# Mutating an antibody Fv against a Chloroflexota nucleotidyltransferase domain

A glutamate on a target helix marked the middle of this site, with an arginine one turn away and a partly hydrophobic strand nearby. The target was a nucleotidyltransferase domain-containing protein from Chloroflexota, and the binder was an antibody Fv with a heavy chain (HC) and a light chain (LC). All structures and binding effects were computed, and none was tested experimentally.

Target sequence: MVSIDSNVAPRGLPPVAETLPAAIETIVRALNPQKIILFGSYACGEPTPDSDVDLLIVWDTDLPKRERVVAVSLLLYPRPFPVDIIVKTPRELEEELPHNFFLREIVSKGVVLYERR

Starting Fv: VH: EVQLQESGPSLVKPSQTLSLTCSVTGDSSPNDEWSWIRKFPGNKLEYMGYIYYNGNTNYHPSLKSRISITRDTSKNQYYLQLNSVTTEDTATYYCARNRLQYWGQGTSVTVSS VL: DIVLTQSPATLSVTPGDSVSLSCRASQSVYFFLHWYQQKSHESPRLLIKYRRQLNSGIPSRFSGSGSGTDFTLSINSVETEDFGMYFCQQSIDSPFTFGGGTKLEIK

Predicted structure:
Amino acid sequence: MVSIDSNVAPRGLPPVAETLPAAIETIVRALNPQKIILFGSYACGEPTPDSDVDLLIVWDTDLPKRERVVAVSLLLYPRPFPVDIIVKTPRELEEELPHNFFLREIVSKGVVLYERR
Amino acid sequence: EVQLQESGPSLVKPSQTLSLTCSVTGDSSPNDEWSWIRKFPGNKLEYMGYIYYNGNTNYHPSLKSRISITRDTSKNQYYLQLNSVTTEDTATYYCARNRLQYWGQGTSVTVSS
Amino acid sequence: DIVLTQSPATLSVTPGDSVSLSCRASQSVYFFLHWYQQKSHESPRLLIKYRRQLNSGIPSRFSGSGSGTDFTLSINSVETEDFGMYFCQQSIDSPFTFGGGTKLEIK
């Protein structure tokens, strides 16, 4: 079952399934990233109203790590849902995968919401 | 309530520049995007490009060398400029907002000698 | 460019019939597929966004389904005001192409 079809909603907001597609499109249009992967409870199937939407954004940028997360966060303001953002460049992802179990779990078990051709 | 109105010439000669204005009234979306779309004779729609609220533009690759989409936020207007037009640019031109949720009435432009 | 192929080109029906319109993408557009209606002498009107989300003010007889490359717009019990052109459009890869359209006409 596709994770974006969940009916879970943050308090006082529409279900994430209704707001997530537009949020992804916003990120894609503004940043032109290589890939966006959903992970965590919304990908694995037990989200609650308090759960974050967990996103890995693969984005080839020269920005420092802190500024990357700020850039994405500003694009999503006002936030349609609680969100936790990880940004890696394609090079950083390639270099870190061999020895980062958490990133391997995201890449292998996450739901790809967007991949650039 | 968002309302959009296109304005500009209805007839342009080949090799000239087509300039259109979209006047916008109504609310502002957090994900504001202003787009130009055209409909050719024969009911074919072509997405021409957008300007996003952060200033980023994106243009149809076949138009990239001769299109410009700009805005004047103090007037709540945005503009299409298409250089070096030919008869193949004859179409009805629409502005649209908020990822094509709101459309103008359209303005018919003929490119003819 | 992503090519969106709509079929059939023309669909002739009687009011009260239920119909399905097809849109096929040349490569995956994930869920970034939208449907528009355009009646004679009117501007296009957004019906369905992000494959299946009904736009505000659109009657519930309209619905969307599909994913990836194959998408369907369904109209349950066509009404006389529904006749006109229907276009699909993708919003993920520039240029954000439209399909060639399906004309829904009275039989």

Numbering runs sequentially along each chain, and residues without an HC or LC label belong to the target. In the starting model, the central glutamate, Glu25, met HC Arg99 and LC Phe32, Tyr50 and Ser91. Each mutant was built on the running best, initially this design.

## HC arginine 99 to asparagine, LC tyrosine 50 to phenylalanine, LC serine 91 to tyrosine

Predicted affinity after these mutations stood far below that of the running best. HC Arg99 in CDR-H3 had formed a salt bridge with Glu25, while the hydroxyls of LC Tyr50 in CDR-L2 and LC Ser91 in CDR-L3 had hydrogen-bonded to it. The mutant could not be placed reliably, plausibly because all three polar partners of that carboxylate changed together.

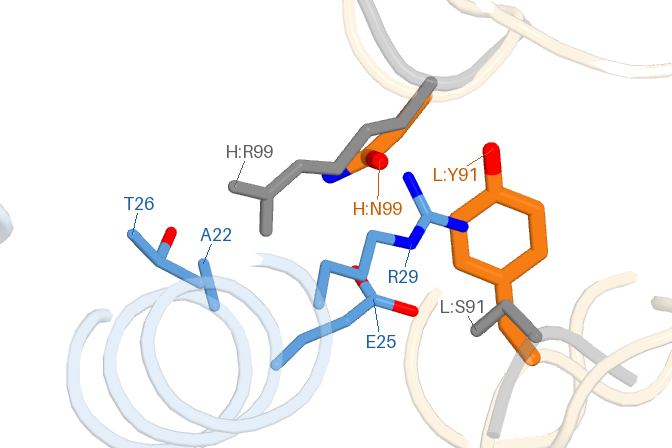
HC arginine 99 to asparagine and LC serine 91 to tyrosine, overlaid on the earlier pose near Glu25 and Arg29, with old side chains gray, new ones orange and target residues blue. Each close-up shows one of several predicted models, with close polar atoms joined by dashes; the text counts only contacts that most of the models share.

## LC tyrosine 30 to lysine, arginine 51 to tyrosine, serine 91 to lysine

For this mutant, the model expected binding to fall sharply. LC Tyr30 in CDR-L1 had rested on Leu113, LC Arg51 in CDR-L2 had paired with Asp5, and LC Ser91 had bonded to Glu25. No dependable pose emerged. Lysine is a poor match for a leucine surface, and tyrosine cannot form a salt bridge, so either may have contributed.

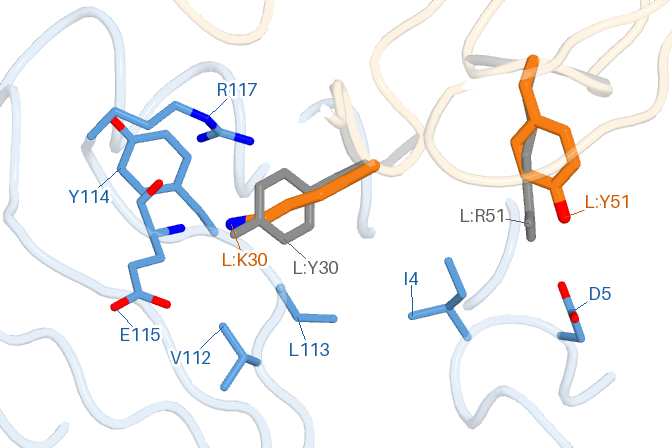
LC tyrosine 30 to lysine and arginine 51 to tyrosine, overlaid on the earlier pose near Leu113 and Asp5.

## HC asparagine 54 to isoleucine, LC phenylalanine 32 to isoleucine

This pair left predicted affinity much worse. HC Ile54 in CDR-H2 packed against Ala30, which the asparagine had only grazed. In CDR-L1, however, LC Ile32 kept the ring's contact with Glu25 but missed Ile24, and neighboring LC Phe31 lost Leu113. The added packing apparently could not offset a loosened CDR-L1.

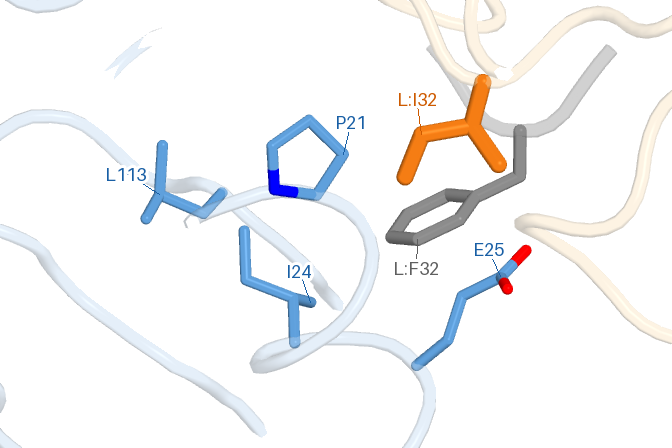
LC phenylalanine 32 to isoleucine, with Pro21, Ile24, Glu25 and Leu113.

## HC arginine 99 to proline, LC glutamine 53 to asparagine

Modeled affinity fell well below that of the running best. Besides pairing with Glu25, HC Arg99 had hydrogen-bonded to Thr26 and the Ala22 backbone. Proline, which has no hydrogen-bond donor, made no stable contact. In CDR-L2, LC Asn53 lost the glutamine's bond to the Glu18 backbone and only brushed Ala17 and Glu18. The binder also shifted on the target.

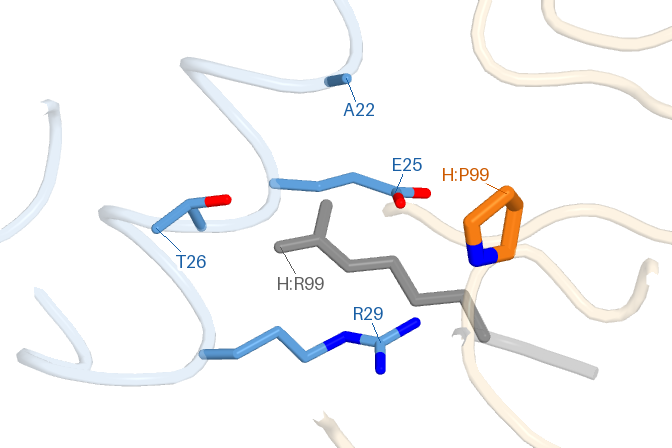
HC arginine 99 to proline, with Ala22, Glu25, Thr26 and Arg29.

## HC tyrosine 53 to arginine, HC arginine 99 to serine, LC arginine 52 to asparagine

The model expected these mutations to weaken binding. HC position 53 in CDR-H2 only skimmed Leu75 with either side chain. HC Ser99 retained just a hydrogen bond to Glu25, and LC Asn52 in CDR-L2 lost the arginine's salt bridge to Asp5. The missing charge pairs probably outweighed a new backbone hydrogen bond between LC Ser91 and Arg29.

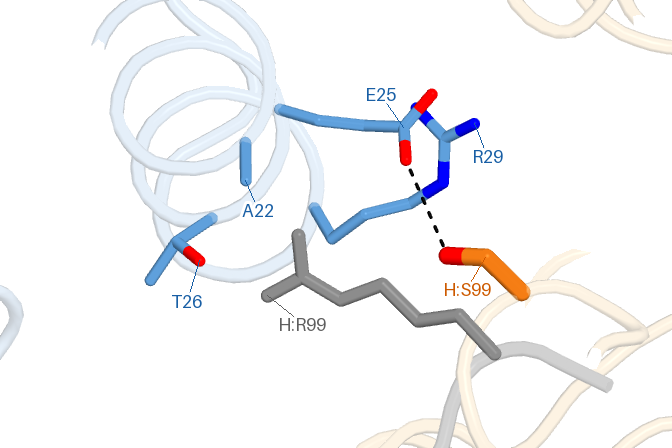
HC arginine 99 to serine, with Ala22, Glu25, Thr26 and Arg29.

## HC tyrosine 50 to aspartate, tyrosine 52 to glycine

Predicted affinity improved, and this mutant became the running best. The two CDR-H2 tyrosines had lain against Arg29 and Ala30, respectively, and neither replacement held a steady contact. HC Glu33 also stopped packing on Arg29, and HC Asn56 lost its bond to the Ala30 backbone, while LC Tyr30 gained packing on Glu115. These contacts, mostly losses, did not explain the improvement.

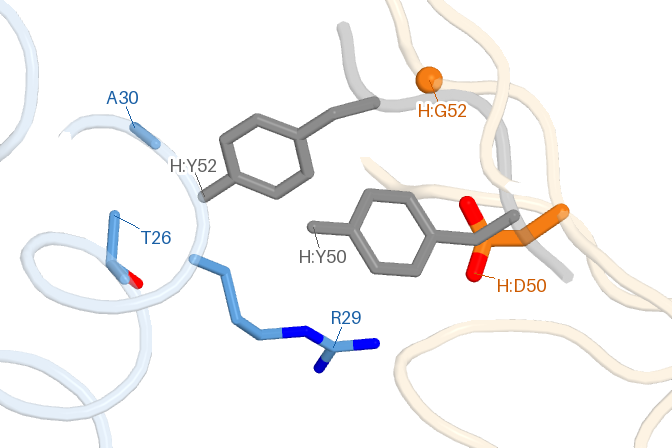
HC tyrosine 50 to aspartate and tyrosine 52 to glycine, with Thr26, Arg29 and Ala30.

## LC arginine 52 to glutamate, serine 91 to aspartate, phenylalanine 96 to tyrosine

Computed affinity stood far below that of the new running best, and the pose was uncertain. LC Arg52 had paired with Asp5, LC Ser91 had bonded to Glu25, and LC Phe96 in CDR-L3 had packed against Arg29. The first two mutations put negative charges where they would face target carboxylates, making repulsion a likely cause.

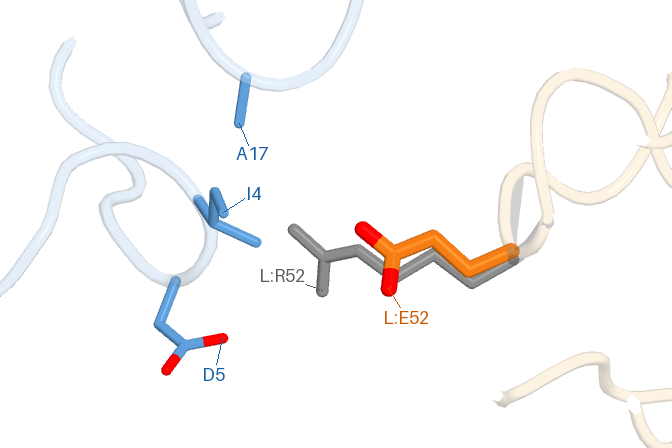
LC arginine 52 to glutamate, overlaid on the earlier pose near Ile4, Asp5 and Ala17.

## HC aspartate 50 to tyrosine, LC glutamine 53 to asparagine, LC isoleucine 92 to phenylalanine

The model expected binding to rise, and the mutations were carried forward alongside HC Gly52. The restored HC Tyr50 packed against Arg29, as HC Glu33 again did. LC Asn53, seen earlier in a losing mutant, now bonded to the backbone of Ala17 in place of Glu18. In CDR-L3, LC Phe92 kept the isoleucine's contact with Tyr114 and exchanged Glu25 and Val28 for Glu115.

CDR-L1 adjusted too: LC Tyr30 traded Glu115 for Val112, and LC Phe31 took over Ile24 from LC Phe32. Broad aromatic coverage of the strand may have helped, but no single mutation could be credited.

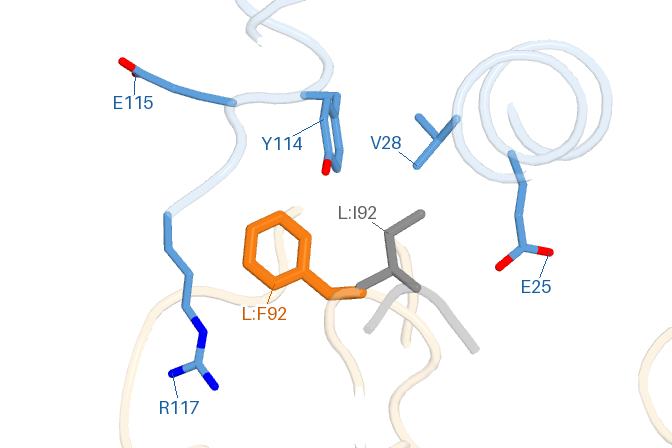
LC isoleucine 92 to phenylalanine, with Glu25, Val28, Tyr114, Glu115 and Arg117.

## LC tyrosine 30 to valine, arginine 51 to phenylalanine, phenylalanine 96 to tyrosine

These mutations greatly worsened predicted affinity. LC Tyr30 had spanned Val112, Leu113 and Tyr114, whereas valine reached only Leu113. LC Phe51 lost the salt bridge to Asp5, and LC Asn53 released Ala17. LC Tyr96 added a hydrogen bond to Arg29, which apparently could not compensate.

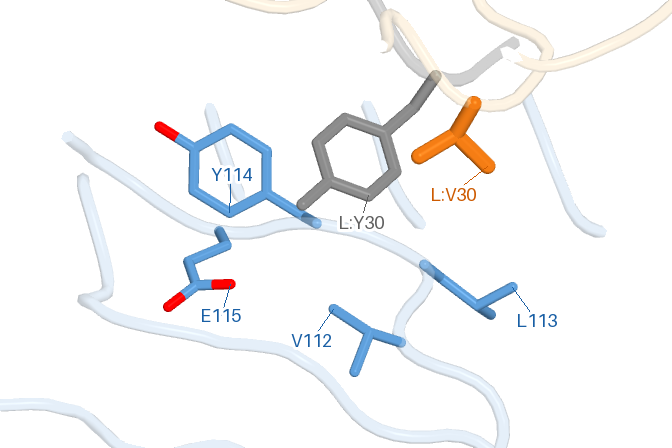
LC tyrosine 30 to valine, with Val112, Leu113, Tyr114 and Glu115.

## HC glutamate 33 to aspartate, arginine 99 to asparagine

Predicted affinity lay far below that of the running best, with no reliable placement. HC Glu33 in CDR-H1 and HC Arg99 had formed complementary salt bridges to Arg29 and Glu25. Aspartate kept the charge with less reach, and asparagine was both shorter and neutral, so both links to the helix may have suffered.

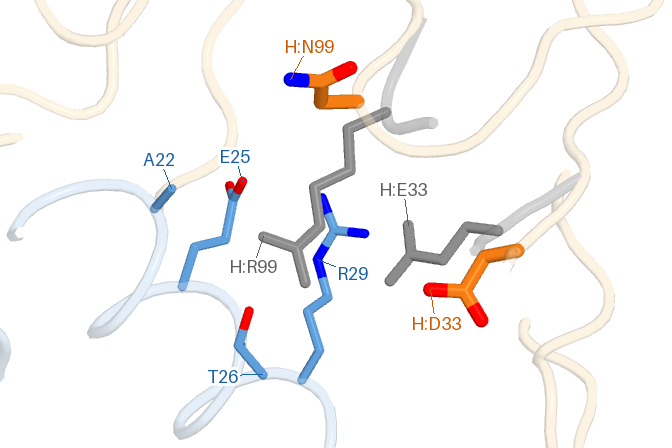
HC glutamate 33 to aspartate and arginine 99 to asparagine, overlaid on the earlier pose near Glu25 and Arg29.

## HC arginine 99 to lysine, LC phenylalanine 92 to valine, LC phenylalanine 96 to glutamate

The model expected a steep fall in binding. HC Lys99 preserved the Glu25 salt bridge and Thr26 hydrogen bond but lost the arginine's packing and its bond to Ala22. LC Val92 touched Tyr114 without reaching Glu115, and LC Glu96 replaced ring packing on Arg29 with a salt bridge. The result suggested that matching charges could not substitute for close packing.

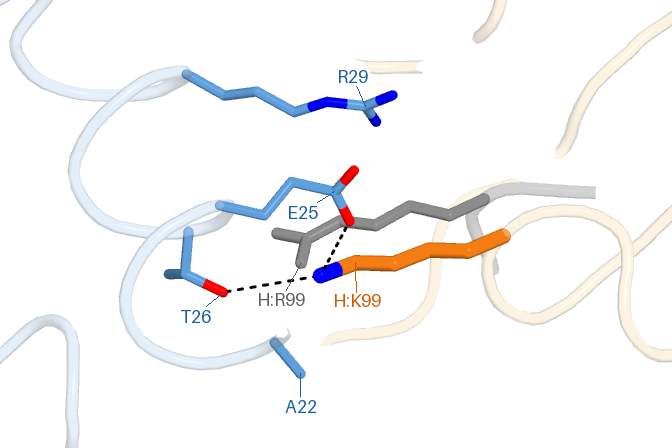
HC arginine 99 to lysine, with Ala22, Glu25, Thr26 and Arg29.

## LC tyrosine 30 to asparagine, tyrosine 50 to histidine, serine 94 to threonine

Modeled affinity worsened substantially. LC His50 reproduced the tyrosine's packing on Pro21, Ala22 and Glu25 and its hydrogen bond, while LC position 94 in CDR-L3 still only grazed Arg117. LC Asn30 exchanged packing along the strand for a bond to the Leu113 backbone, and LC Phe32 lost Tyr114. Reduced strand coverage seemed the likeliest explanation.

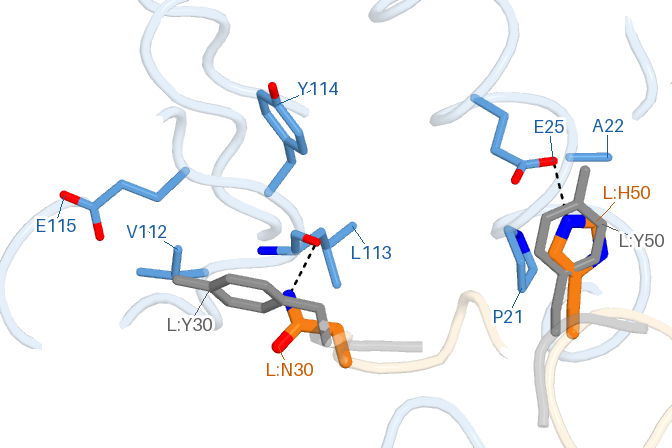
LC tyrosine 30 to asparagine and tyrosine 50 to histidine, with Pro21, Ala22, Glu25 and the strand from Val112 to Glu115.

## LC arginine 52 to serine, aspartate 93 to glycine

Predicted affinity ended far below that of the running best, and the model found no convincing pose. LC Arg52 had paired with Asp5, and LC Asp93 in CDR-L3 with Arg117. Small neutral replacements could make neither salt bridge, which probably loosened the hold near both ends of the target chain.

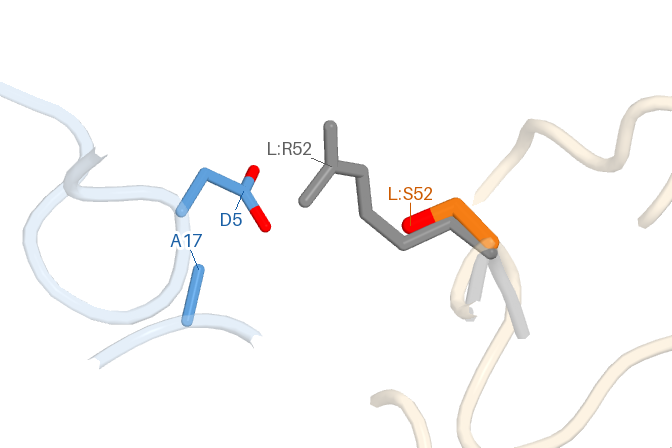
LC arginine 52 to serine, overlaid on the earlier pose near Asp5 and Ala17.

## HC arginine 99 to proline, LC phenylalanine 92 to glutamine, LC aspartate 93 to serine

The model expected much weaker binding and placed the Fv differently. HC Pro99 lay against Arg66 and Glu67, away from Glu25. LC Gln92 had no stable partner, and LC Ser93 only brushed Asp62. Without the side chains that had held Glu25, Tyr114 and Arg117, the original site was apparently no longer preferred.

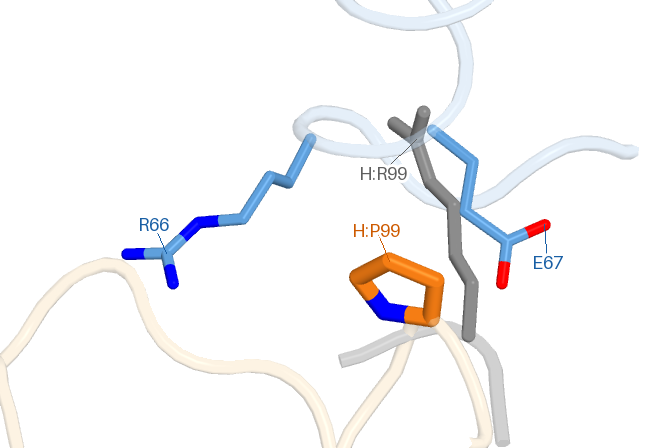
HC arginine 99 to proline, with the old binder overlaid on the new pose near Arg66 and Glu67.

## HC glutamate 33 to tyrosine, LC tyrosine 30 to arginine, LC tyrosine 50 to glutamine

Computed affinity was much worse, and the pose could not be trusted. The mutations removed the charge that had paired with Arg29, the ring on Val112 through Tyr114, and the ring on Pro21, Ala22 and Glu25. Flexible, polar arginine and glutamine probably replaced those flat packing surfaces poorly.

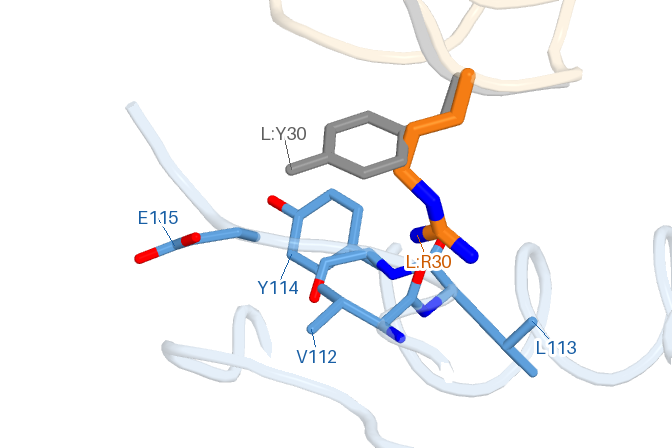
LC tyrosine 30 to arginine, overlaid on the earlier pose near the strand from Val112 to Glu115.

## LC tyrosine 30 to isoleucine, arginine 52 to asparagine

Predicted affinity stood below that of the running best. LC Ile30 kept Tyr114 but missed Val112 and Leu113, suggesting that hydrophobicity without the ring's reach was insufficient. LC Asn52 again lost Asp5, and LC Phe31 came away from Ile4.

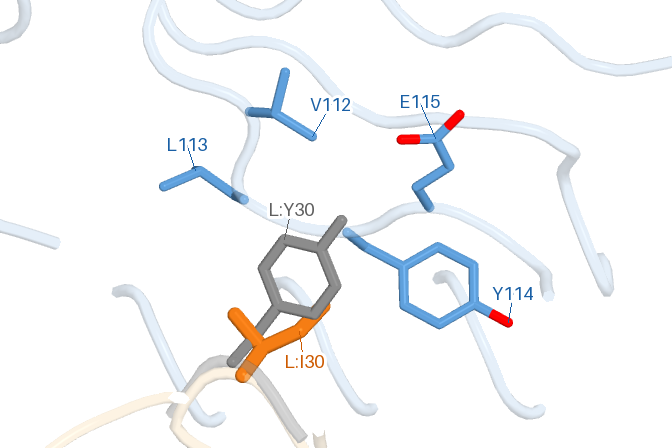
LC tyrosine 30 to isoleucine, with Val112, Leu113, Tyr114 and Glu115.

## The best design and what the predictions favored

The best design carried HC tyrosine 52 to glycine, LC glutamine 53 to asparagine and LC isoleucine 92 to phenylalanine. Its interface was modeled with confidence, and its predicted affinity was far above that of the starting Fv.

Final Fv: VH: EVQLQESGPSLVKPSQTLSLTCSVTGDSSPNDEWSWIRKFPGNKLEYMGYIGYNGNTNYHPSLKSRISITRDTSKNQYYLQLNSVTTEDTATYYCARNRLQYWGQGTSVTVSS VL: DIVLTQSPATLSVTPGDSVSLSCRASQSVYFFLHWYQQKSHESPRLLIKYRRNLNSGIPSRFSGSGSGTDFTLSINSVETEDFGMYFCQQSFDSPFTFGGGTKLEIK

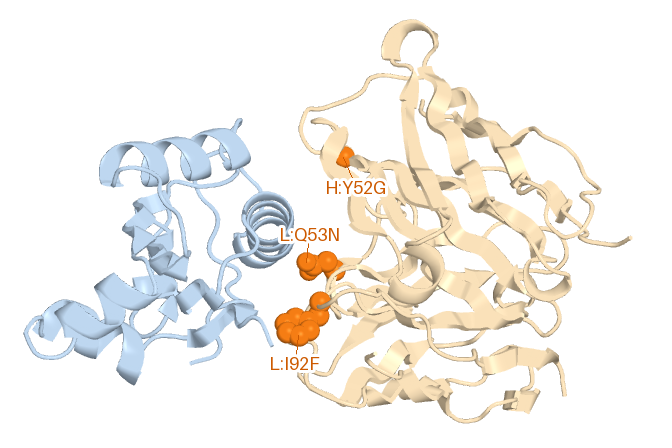
The whole final complex, with the target pale blue, the binder pale orange and side chains differing from the start as orange spheres.

Because mutations always came in groups, the preferences at individual positions remained inferences. On the helix, the predictions favored surrounding Glu25 with HC Arg99 and the hydroxyls of LC Tyr50 and Ser91. Every mutant that replaced HC Arg99 fared worse, despite that arginine's proximity to the like-charged Arg29. Arg29 itself was best met by HC Glu33, with the rings of HC Tyr50 and LC Phe96 alongside.

Across Pro21, Ile24 and the strand from Val112 to Glu115, the predictions favored aromatic side chains at LC positions 30, 31, 32 and 92. At the edges, they favored LC Arg51 and Arg52 opposite Asp5, and LC Asp93 opposite Arg117, while the ring at HC position 52 was dispensable. They argued against placing acids opposite Asp5 or Glu25, removing the salt bridges, and exchanging the rings on the strand for smaller or polar side chains.